# An antibody Fv against ribosomal protein L17

The binder covered a protruding loop of 50S ribosomal protein L17 from an Elusimicrobiota bacterium, along with the strand and helices beside it. The loop offered two prolines, a phenylalanine and a cysteine among charged residues, while the adjoining surface carried histidines, threonines and arginines.

Target: MIKTYARRKLGVRPAHRRMMLRQLATHLVQHERITTTTPRAKELKAYVERMISTLKNLDNPALLARATSRWLAPNGLKAEKKFRDTVLPRYKARNGGYLRVLALPPRFCDQAKLSRIEFLS

Starting Fv: VH: EVQLLESGPELVRLGASVKVSCKASGYNIAEYAMYWVKQSHGKSLEWIGYIYLKLDIISYNQKFKGKATLTVDKSSSTAFMHLNSLTSEDSAVYYCARGGVEPGKGKPRAYWGQGTSVTVSS VL: DIVMTQAAPSVPVTPGESVSISCRSSKSLLDYDGDSQLYWFLQRPGQSPQLLIYRASNRASGVPDRFSGSGSGTAFTLRISKVEAEDVGVYYCMQDLEDPSTFGGGTKLDVK

Modelled complex:
């Protein structure tokens, strides 16, 4: 195994990728299911499942609100509220298995590999 | 070369059923989703749904759930759309279509059947 | 469902002139990856639809340079420069952002 830890000049790539995940997570929370490219859907699944596992037992409302905002996009106040009030309670008693990724056919007219990512009920 | 050949025109009675076929040649029908589209006379196009054997997915536009049933016979390389309980609103031209890009090809293009006219008479 | 609107049901044009066809959507067609999922089709008389433009601005295989697409979000334009007699037909915009995909009502190009 060869691990390559390339230092990132100016840190732009990791920050851009993190902001992408925050945006996608915000959309996922708001809509309960979204479509994106298969690689992004798989990465988003890991990201949001970690978010849920980290936050689901945090009972202090002010601490939970602050922690939630770090995982979602800065302008995602509706999604933050929905996450705290609807999504987290759904999974309080469950350990893992919050999301699924379903492969989709490519869009009719192009070649992007697509997946739907959605919360399990 | 990819071709989609649909069955011929159908004249059917109110309340009856019809099955439209779409024979695919030039590719493996299981590798691409087959879409179905309705076009009523003088009106726009509506997606009915698609069937995608590679992922074992059948998806319907909610408007057509219970009206249309999509199947594929791999051995004959033929897709089918079954319409039940026909009314005058079902009179239309029906297209099958395959999208996507051939492996190793450049820009996307879509392949369409020639259309099947279904006329529902009283 | 996303409603696609083509306000002009027909546009008269003289061969050699340029024309623009407009399309609007009821919500942004920007996908979560930053692409506008808007497509243009031509249906010539008696024929099946033909893909012209994918993802708002990219010409499909075999489509002449005189066809171009522009726009983003909720407002889109198909431009045809130097219209030819073979360009006659109905032009449809279509969104493929959300199931079910939906088409506009069409704009007939009426070549004089």
């Amino acid at each position: 195994m060869i691990k390559t830890y390339a230092r990132r000049k100016l840190g732009v790539r990791p920050a851009h990728r993190r902001m992408m995940l925050r945006q996608l997570a915000t959309h996922l929370v708001q809509h309960e299911r979204i479509t994106t490219t298969t690689p992004r859907a798989k990465e988003l699944k890991a990201y949001v499942e970690r978010m849920i596992s980290t936050l689901k037992n945090l009972d202090n409302p002010a601490l939970l609100a602050r922690a939630t905002s770090r995982w979602l996009a800065p302008n995602g106040l509706k999604a933050e509220k929905k996450f705290r009030d609807t999504v987290l309670p759904r999974y309080k008693a469950r350990n893992g298995g919050y999301l699924r990724v379903l492969a989709l056919p490519p869009r009719f007219c192009d070649q992007a590999k697509l997946s739907r990512i959605e919360f399990l009920s | 070369e990819v071709q989609l050949l649909e069955s011929g025109p159908e004249l059917v009675r109110l309340g009856a059923s019809v099955k439209v076929s779409c024979k695919a040649s030039g590719y493996n029908i299981a590798e691409y989703a087959m879409y179905w589209v309705k076009q009523s006379h003088g009106k726009s196009l509506e997606w009915i749904g698609y069937i995608y054997l590679k992922l074992d997915i059948i998806s319907y536009n909610q408007k057509f759930k219970g009206k249309a049933t999509l199947t594929v016979d791999k051995s004959s390389s033929t897709a089918f759309m079954h319409l039940n309980s026909l009314t005058s609103e079902d009179s239309a031209v029906y297209y099958c279509a395959r999208g996507g890009v051939e492996p190793g090809k450049g820009k996307p293009r879509a392949y369409w059947g020639q259309g099947t006219s279904v006329t529902v008479s009283s | 469902d996303i409603v696609m609107t083509q306000a002009a049901p027909s546009v008269p044009v003289t061969p050699g002139e340029s024309v623009s066809i407009s399309c609007r959507s009821s919500k942004s067609l920007l996908d979560y990856d930053g692409d506008s999922q808007l497509y243009w089709f031509l249906q010539r008389p008696g024929q099946s639809p033909q893909l012209l433009i994918y993802r708002a601005s990219n010409r499909a295989s075999g489509v002449p340079d005189r066809f171009s697409g522009s726009g983003s979000g909720t407002a889109f334009t198909l431009r045809i420069s130097k219209v030819e007699a073979e360009d006659v037909g109905v032009y449809y915009c279509m969104q493929d952002l959300e199931d079910p995909s939906t088409f506009g009502g069409g704009t007939k190009l009426d070549v004089k």

All structures and effects described here were computed, with each model judged at its interface, and none was measured. Binder residues are marked HC (heavy chain) or LC (light chain) and numbered sequentially along each chain; unmarked residues belong to the target. Each variant was compared with the baseline, the best design up to that point.

## Contacts along the target loop

The first variant combined LC D31V and LC Y54M. The aspartate had formed a salt bridge with R107, and the tyrosine had grazed C109. The pair was predicted to be harmful. No reliable pose emerged, so the loss of the salt bridge was only a plausible cause.

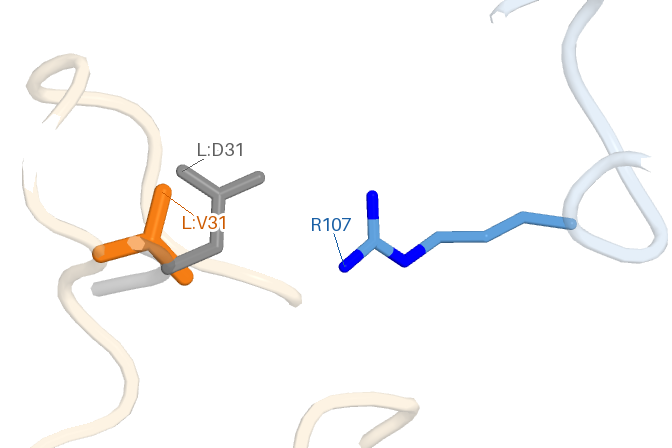
LC D31V is overlaid on the earlier pose near R107, with the old side chain gray, the new one orange and target residues blue. In every panel, a dashed line is a polar contact in that particular model; some don't hold up in repeat predictions, and the text doesn't count them.

HC Y50I and LC Y39I replaced tyrosines that rested on P105 and C109, respectively. Predicted binding was essentially unchanged, and the baseline stayed. Each isoleucine kept its predecessor's partner, suggesting that nonpolar bulk could stand in for the rings. Nearby, HC Y52 and HC L55 lost contacts while HC Y32, HC A33 and HC Y35 gained some.

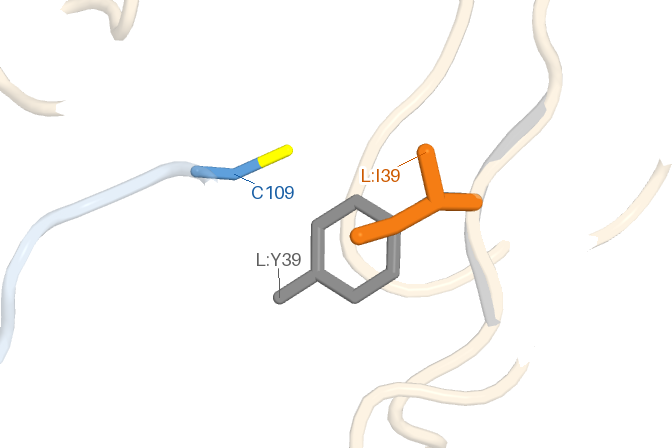
LC Y39I is shown beside C109, with the old binder overlaid on the new pose.

## CDR-H3 and the stretch from F108 to Q111

HC P108I came with LC D99Q. The proline had lain against C109 and D110, whereas the aspartate had no lasting target contact. This variant was predicted to bind more tightly and became the baseline. The isoleucine met C109 and Q111, and the glutamine remained uninvolved. A better nonpolar fit at C109 may have helped, but so may the removal of a charge.

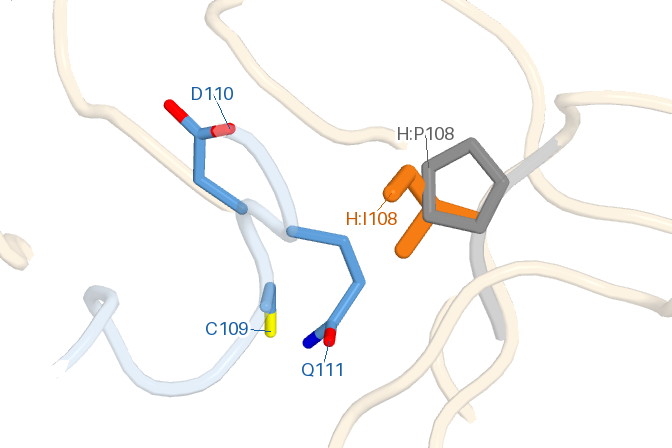
HC P108I is shown near C109, D110 and Q111, with the old binder overlaid on the new pose.

HC I108T changed that isoleucine again, while LC R55D replaced the salt-bridge partner of D110. Much weaker binding was predicted, and the model found no dependable pose. Threonine offered less nonpolar surface, and the charge reversal could have set an acid against D110; either might have been responsible.

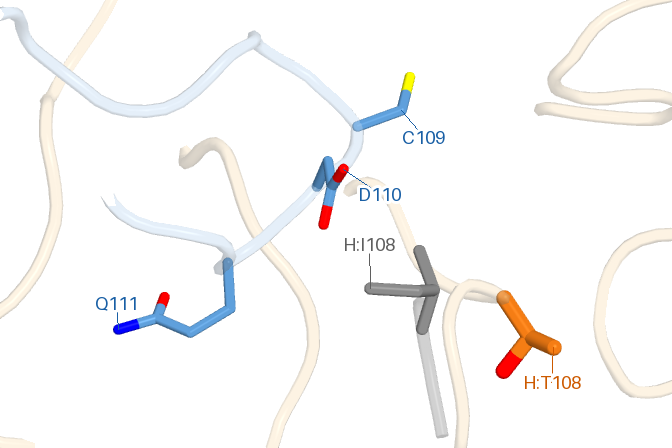
HC I108T is shown with C109, D110 and Q111.

HC A110V enlarged an alanine that touched F108. The substitution was predicted to be helpful and was carried forward. Valine reached both F108 and C109, probably filling spare room. The backbone hydrogen bond from HC G100 now went to C109, HC A33 gained one to Q111, and HC Y32 also met Q111. Contacts from HC Y52 to P105, HC L55 to L104 and HC V101 to Q111 disappeared.

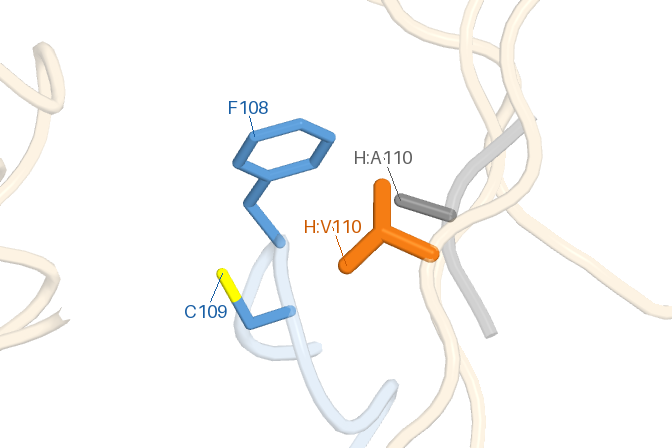
HC A110V is shown with F108 and C109.

HC G100N added a side chain to the glycine whose backbone bonded to that of C109. Predicted binding weakened. The asparagine only brushed C109 and Q111, and both that bond and the one from HC A33 to Q111 were lost. Glycine probably allowed the two backbones to approach closely.

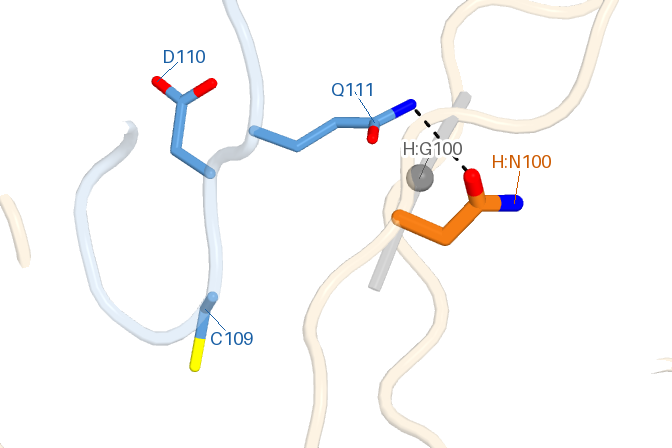
HC G100N is shown with C109, D110 and Q111.

HC A97W put tryptophan in place of another alanine touching F108. It was predicted to be very harmful. Although the indole contacted F108 and C109, HC V110 and HC W112 both lost their hold on F108, suggesting that the ring crowded an already occupied pocket.

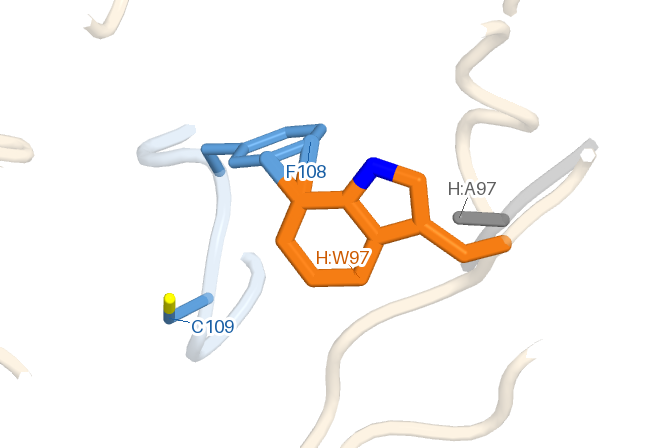
HC A97W is shown with F108 and C109.

## CDR-L1 and the heavy-chain loops

HC Y52V shortened a residue that by now sat against P106. The change was predicted to be harmless but was not adopted. Valine made only glancing contact with P106, while HC Y35 gained a hydrogen bond to the F108 backbone and HC K54 moved away from the like-charged K113. These shifts may have offset the lost packing.

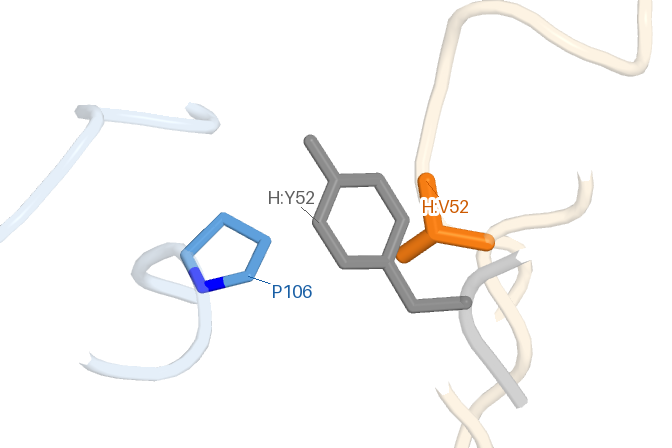
HC Y52V is shown beside P106.

LC D31P replaced an aspartate that, in this baseline, only skimmed R107. The variant was predicted to bind far more weakly. Proline made no consistent contact, and LC Y32 lost I34, although LC D33 gained contacts with L24 and R40 and LC Q37 hydrogen-bonded to R107. Removing the aspartate may have cost a favorable charge and unsettled CDR-L1, with proline's rigidity adding strain.

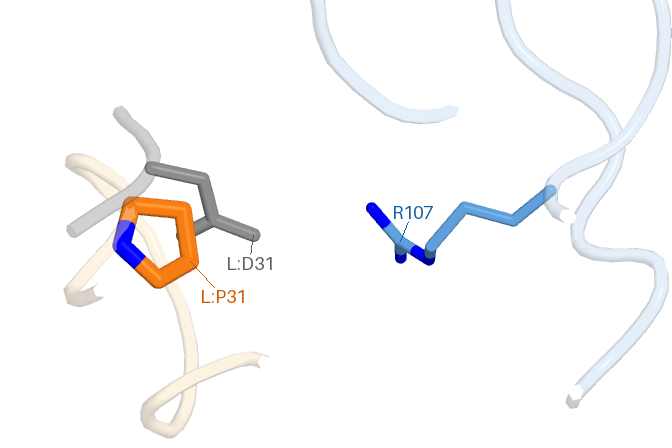
LC D31P is shown near R107.

HC G104E and LC S36N altered two residues with no persistent target contact. Together they were predicted to be harmless, and neither was kept. Both new side chains stayed clear of the target, which probably explained the tolerance, though HC V101 picked up a contact with D110.

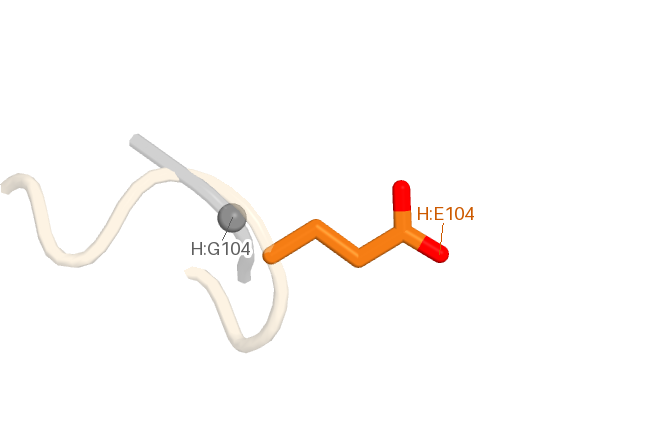
HC G104E is shown with no target residue near enough to draw.

HC I108L was paired with LC Y32G. The isoleucine had been resting on C109 and D110, and the tyrosine on H27, H31 and I34. The prediction was for much weaker binding, with no trustworthy pose. Stripping the ring from that broad patch seemed the likelier cause, but leucine's different branching could also have contributed.

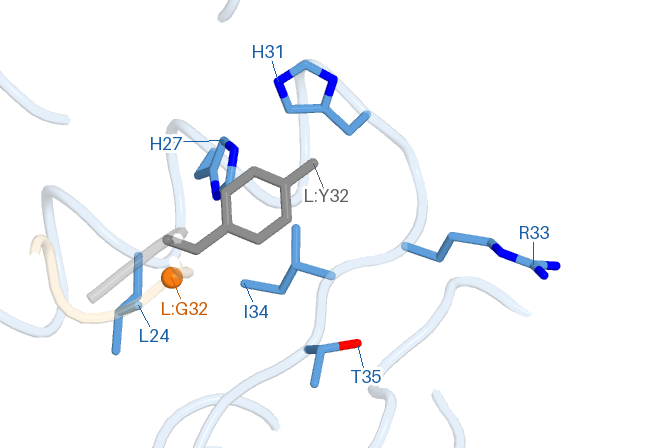
LC Y32G is shown with nearby target residues, including H27, H31 and I34.

LC Y32D changed the same tyrosine, alongside LC D33H. The original aspartate had hydrogen-bonded to T36 and formed a salt bridge with R40. This combination was predicted to be strongly harmful. The new aspartate just grazed L24 and T35; the histidine packed against R40 and hydrogen-bonded to it, but without the salt bridge or the T36 bond. Aromatic packing and charge pairing vanished together, so their shares could not be separated.

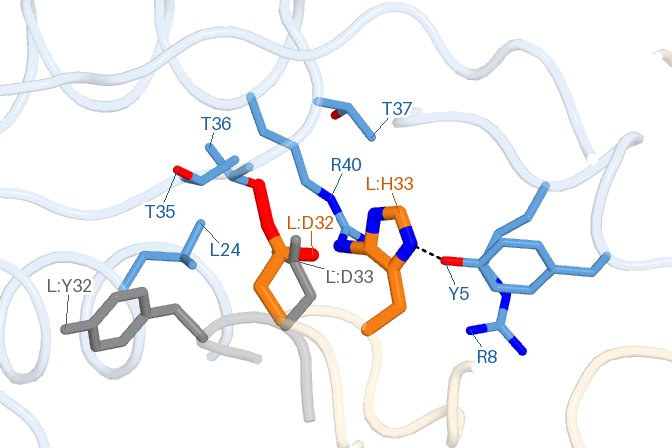
LC Y32D and LC D33H are shown with target residues including L24, T35, T36 and R40.

HC Y52W and LC D31I replaced the tyrosine on P106 and the aspartate at the edge of R107. Predicted binding fell sharply, and no pose was convincing. Tryptophan may have been too large, but this was also another unfavorable variant lacking LC D31, which pointed to a role for that aspartate beyond its light contact.

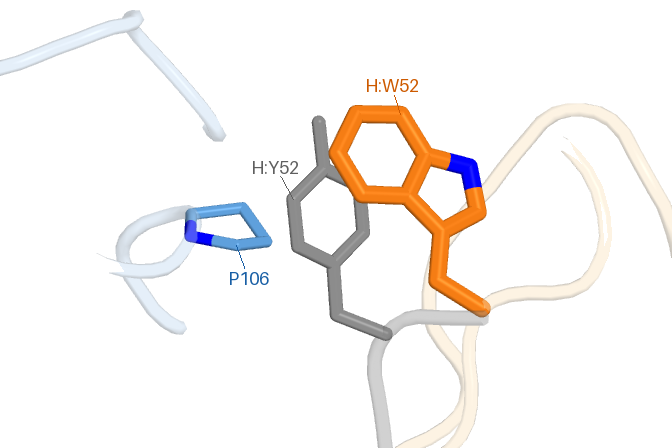
HC Y52W is shown beside P106.

## The F108 pocket and the rim

HC I57T and LC S101N changed residues that lightly touched P105 and F108, respectively. The pair was predicted to be helpful and joined the baseline. Threonine had no stable target contact, and asparagine still only brushed F108. The contacts did not explain the gain.

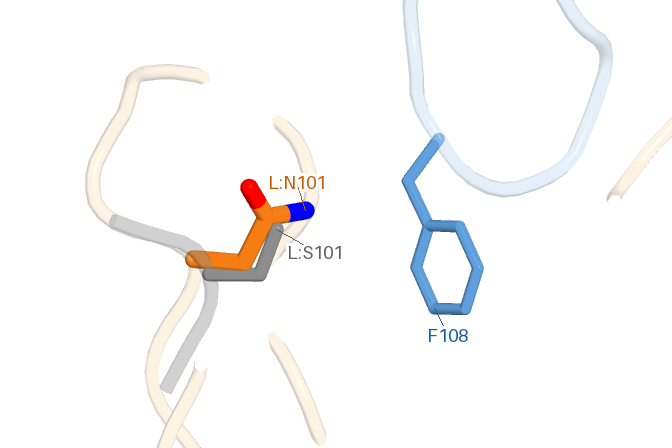
LC S101N is shown near F108.

HC A97Y placed tyrosine at the alanine lining the F108 pocket. It was predicted to bind far more weakly. The tyrosine packed against F108 and hydrogen-bonded to its backbone, and HC V37, HC W47 and LC N101 also gained packing there. However, HC V110 lost F108 and C109, and HC I108 lost C109. As with tryptophan, a large ring apparently displaced the CDR-H3 packing.

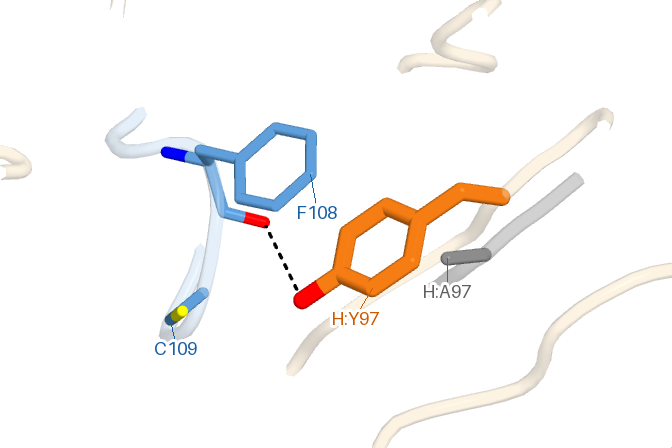
HC A97Y is shown with F108 and C109.

HC E31D shortened an acid that made no regular target contact. It was predicted to make no real difference and was not retained. The aspartate also stayed off the target, as expected of a conservative change outside the interface.

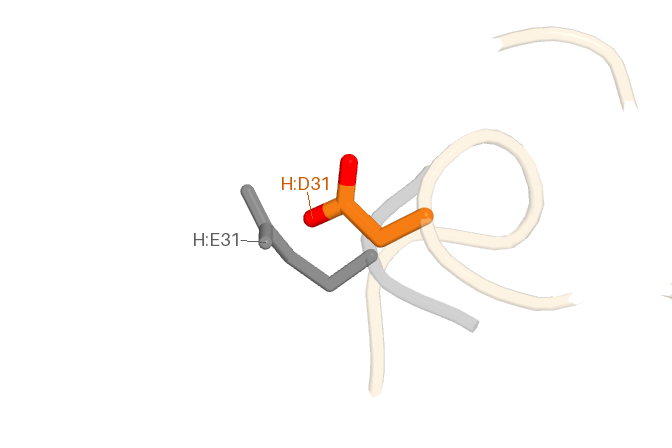
HC E31D is shown with no target residue within drawing range.

HC K54W replaced the lysine near K113, and LC Q37D replaced a glutamine lying against R107. The variant was predicted to be severely harmful. Both new residues made only marginal contact with those partners, and LC R55 came close to the like-charged R107. Although the charge changes looked favorable on paper, lost packing on R107 or the bulk of tryptophan may have outweighed them.

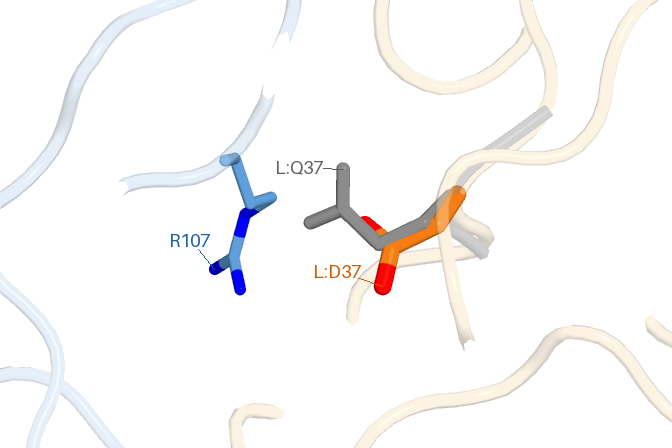
LC Q37D is shown near R107.

## What the predictions favor

The best design carried HC I57T, HC P108I, HC A110V, LC D99Q and LC S101N. It was predicted to bind much more tightly than the starting Fv, with moderate confidence in the modelled interface.

Final Fv: VH: EVQLLESGPELVRLGASVKVSCKASGYNIAEYAMYWVKQSHGKSLEWIGYIYLKLDTISYNQKFKGKATLTVDKSSSTAFMHLNSLTSEDSAVYYCARGGVEPGKGKIRVYWGQGTSVTVSS VL: DIVMTQAAPSVPVTPGESVSISCRSSKSLLDYDGDSQLYWFLQRPGQSPQLLIYRASNRASGVPDRFSGSGSGTAFTLRISKVEAEDVGVYYCMQDLEQPNTFGGGTKLDVK

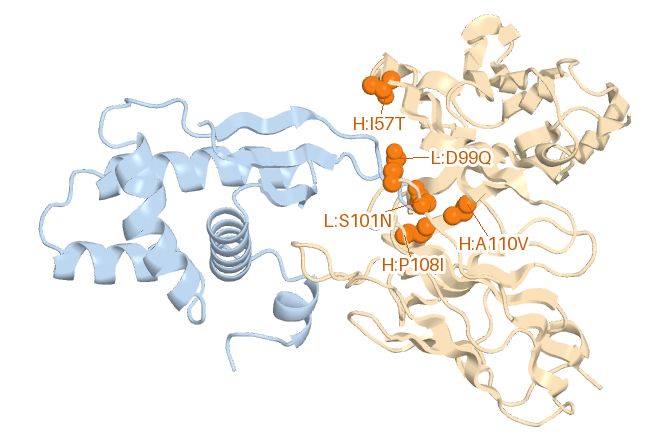
The final complex is shown with the target pale blue, the binder pale orange and side chains that differ from the start as orange spheres.

The predictions favored a close nonpolar fit around F108 and C109: alanine at HC 97, valine at HC 110 and, less certainly, isoleucine at HC 108. Glycine at HC 100 preserved backbone pairing with C109, while HC Y35 and LC D96 hydrogen-bonded to the loop's backbone. Smaller nonpolar residues were tolerated at HC 50, HC 52 and LC 39.

On the light chain, the models favored an aromatic LC Y32 over H27, H31 and I34, with LC Q37 against R107 and three charge pairs: LC D31 with R107, LC D33 with R40 and LC R55 with D110. Of these positions, only LC 31 was changed alone. The predictions argued against large rings at HC 97, a side chain at HC 100, proline at LC 31, and substitutions that give up these charge pairs or the packing of LC Y32.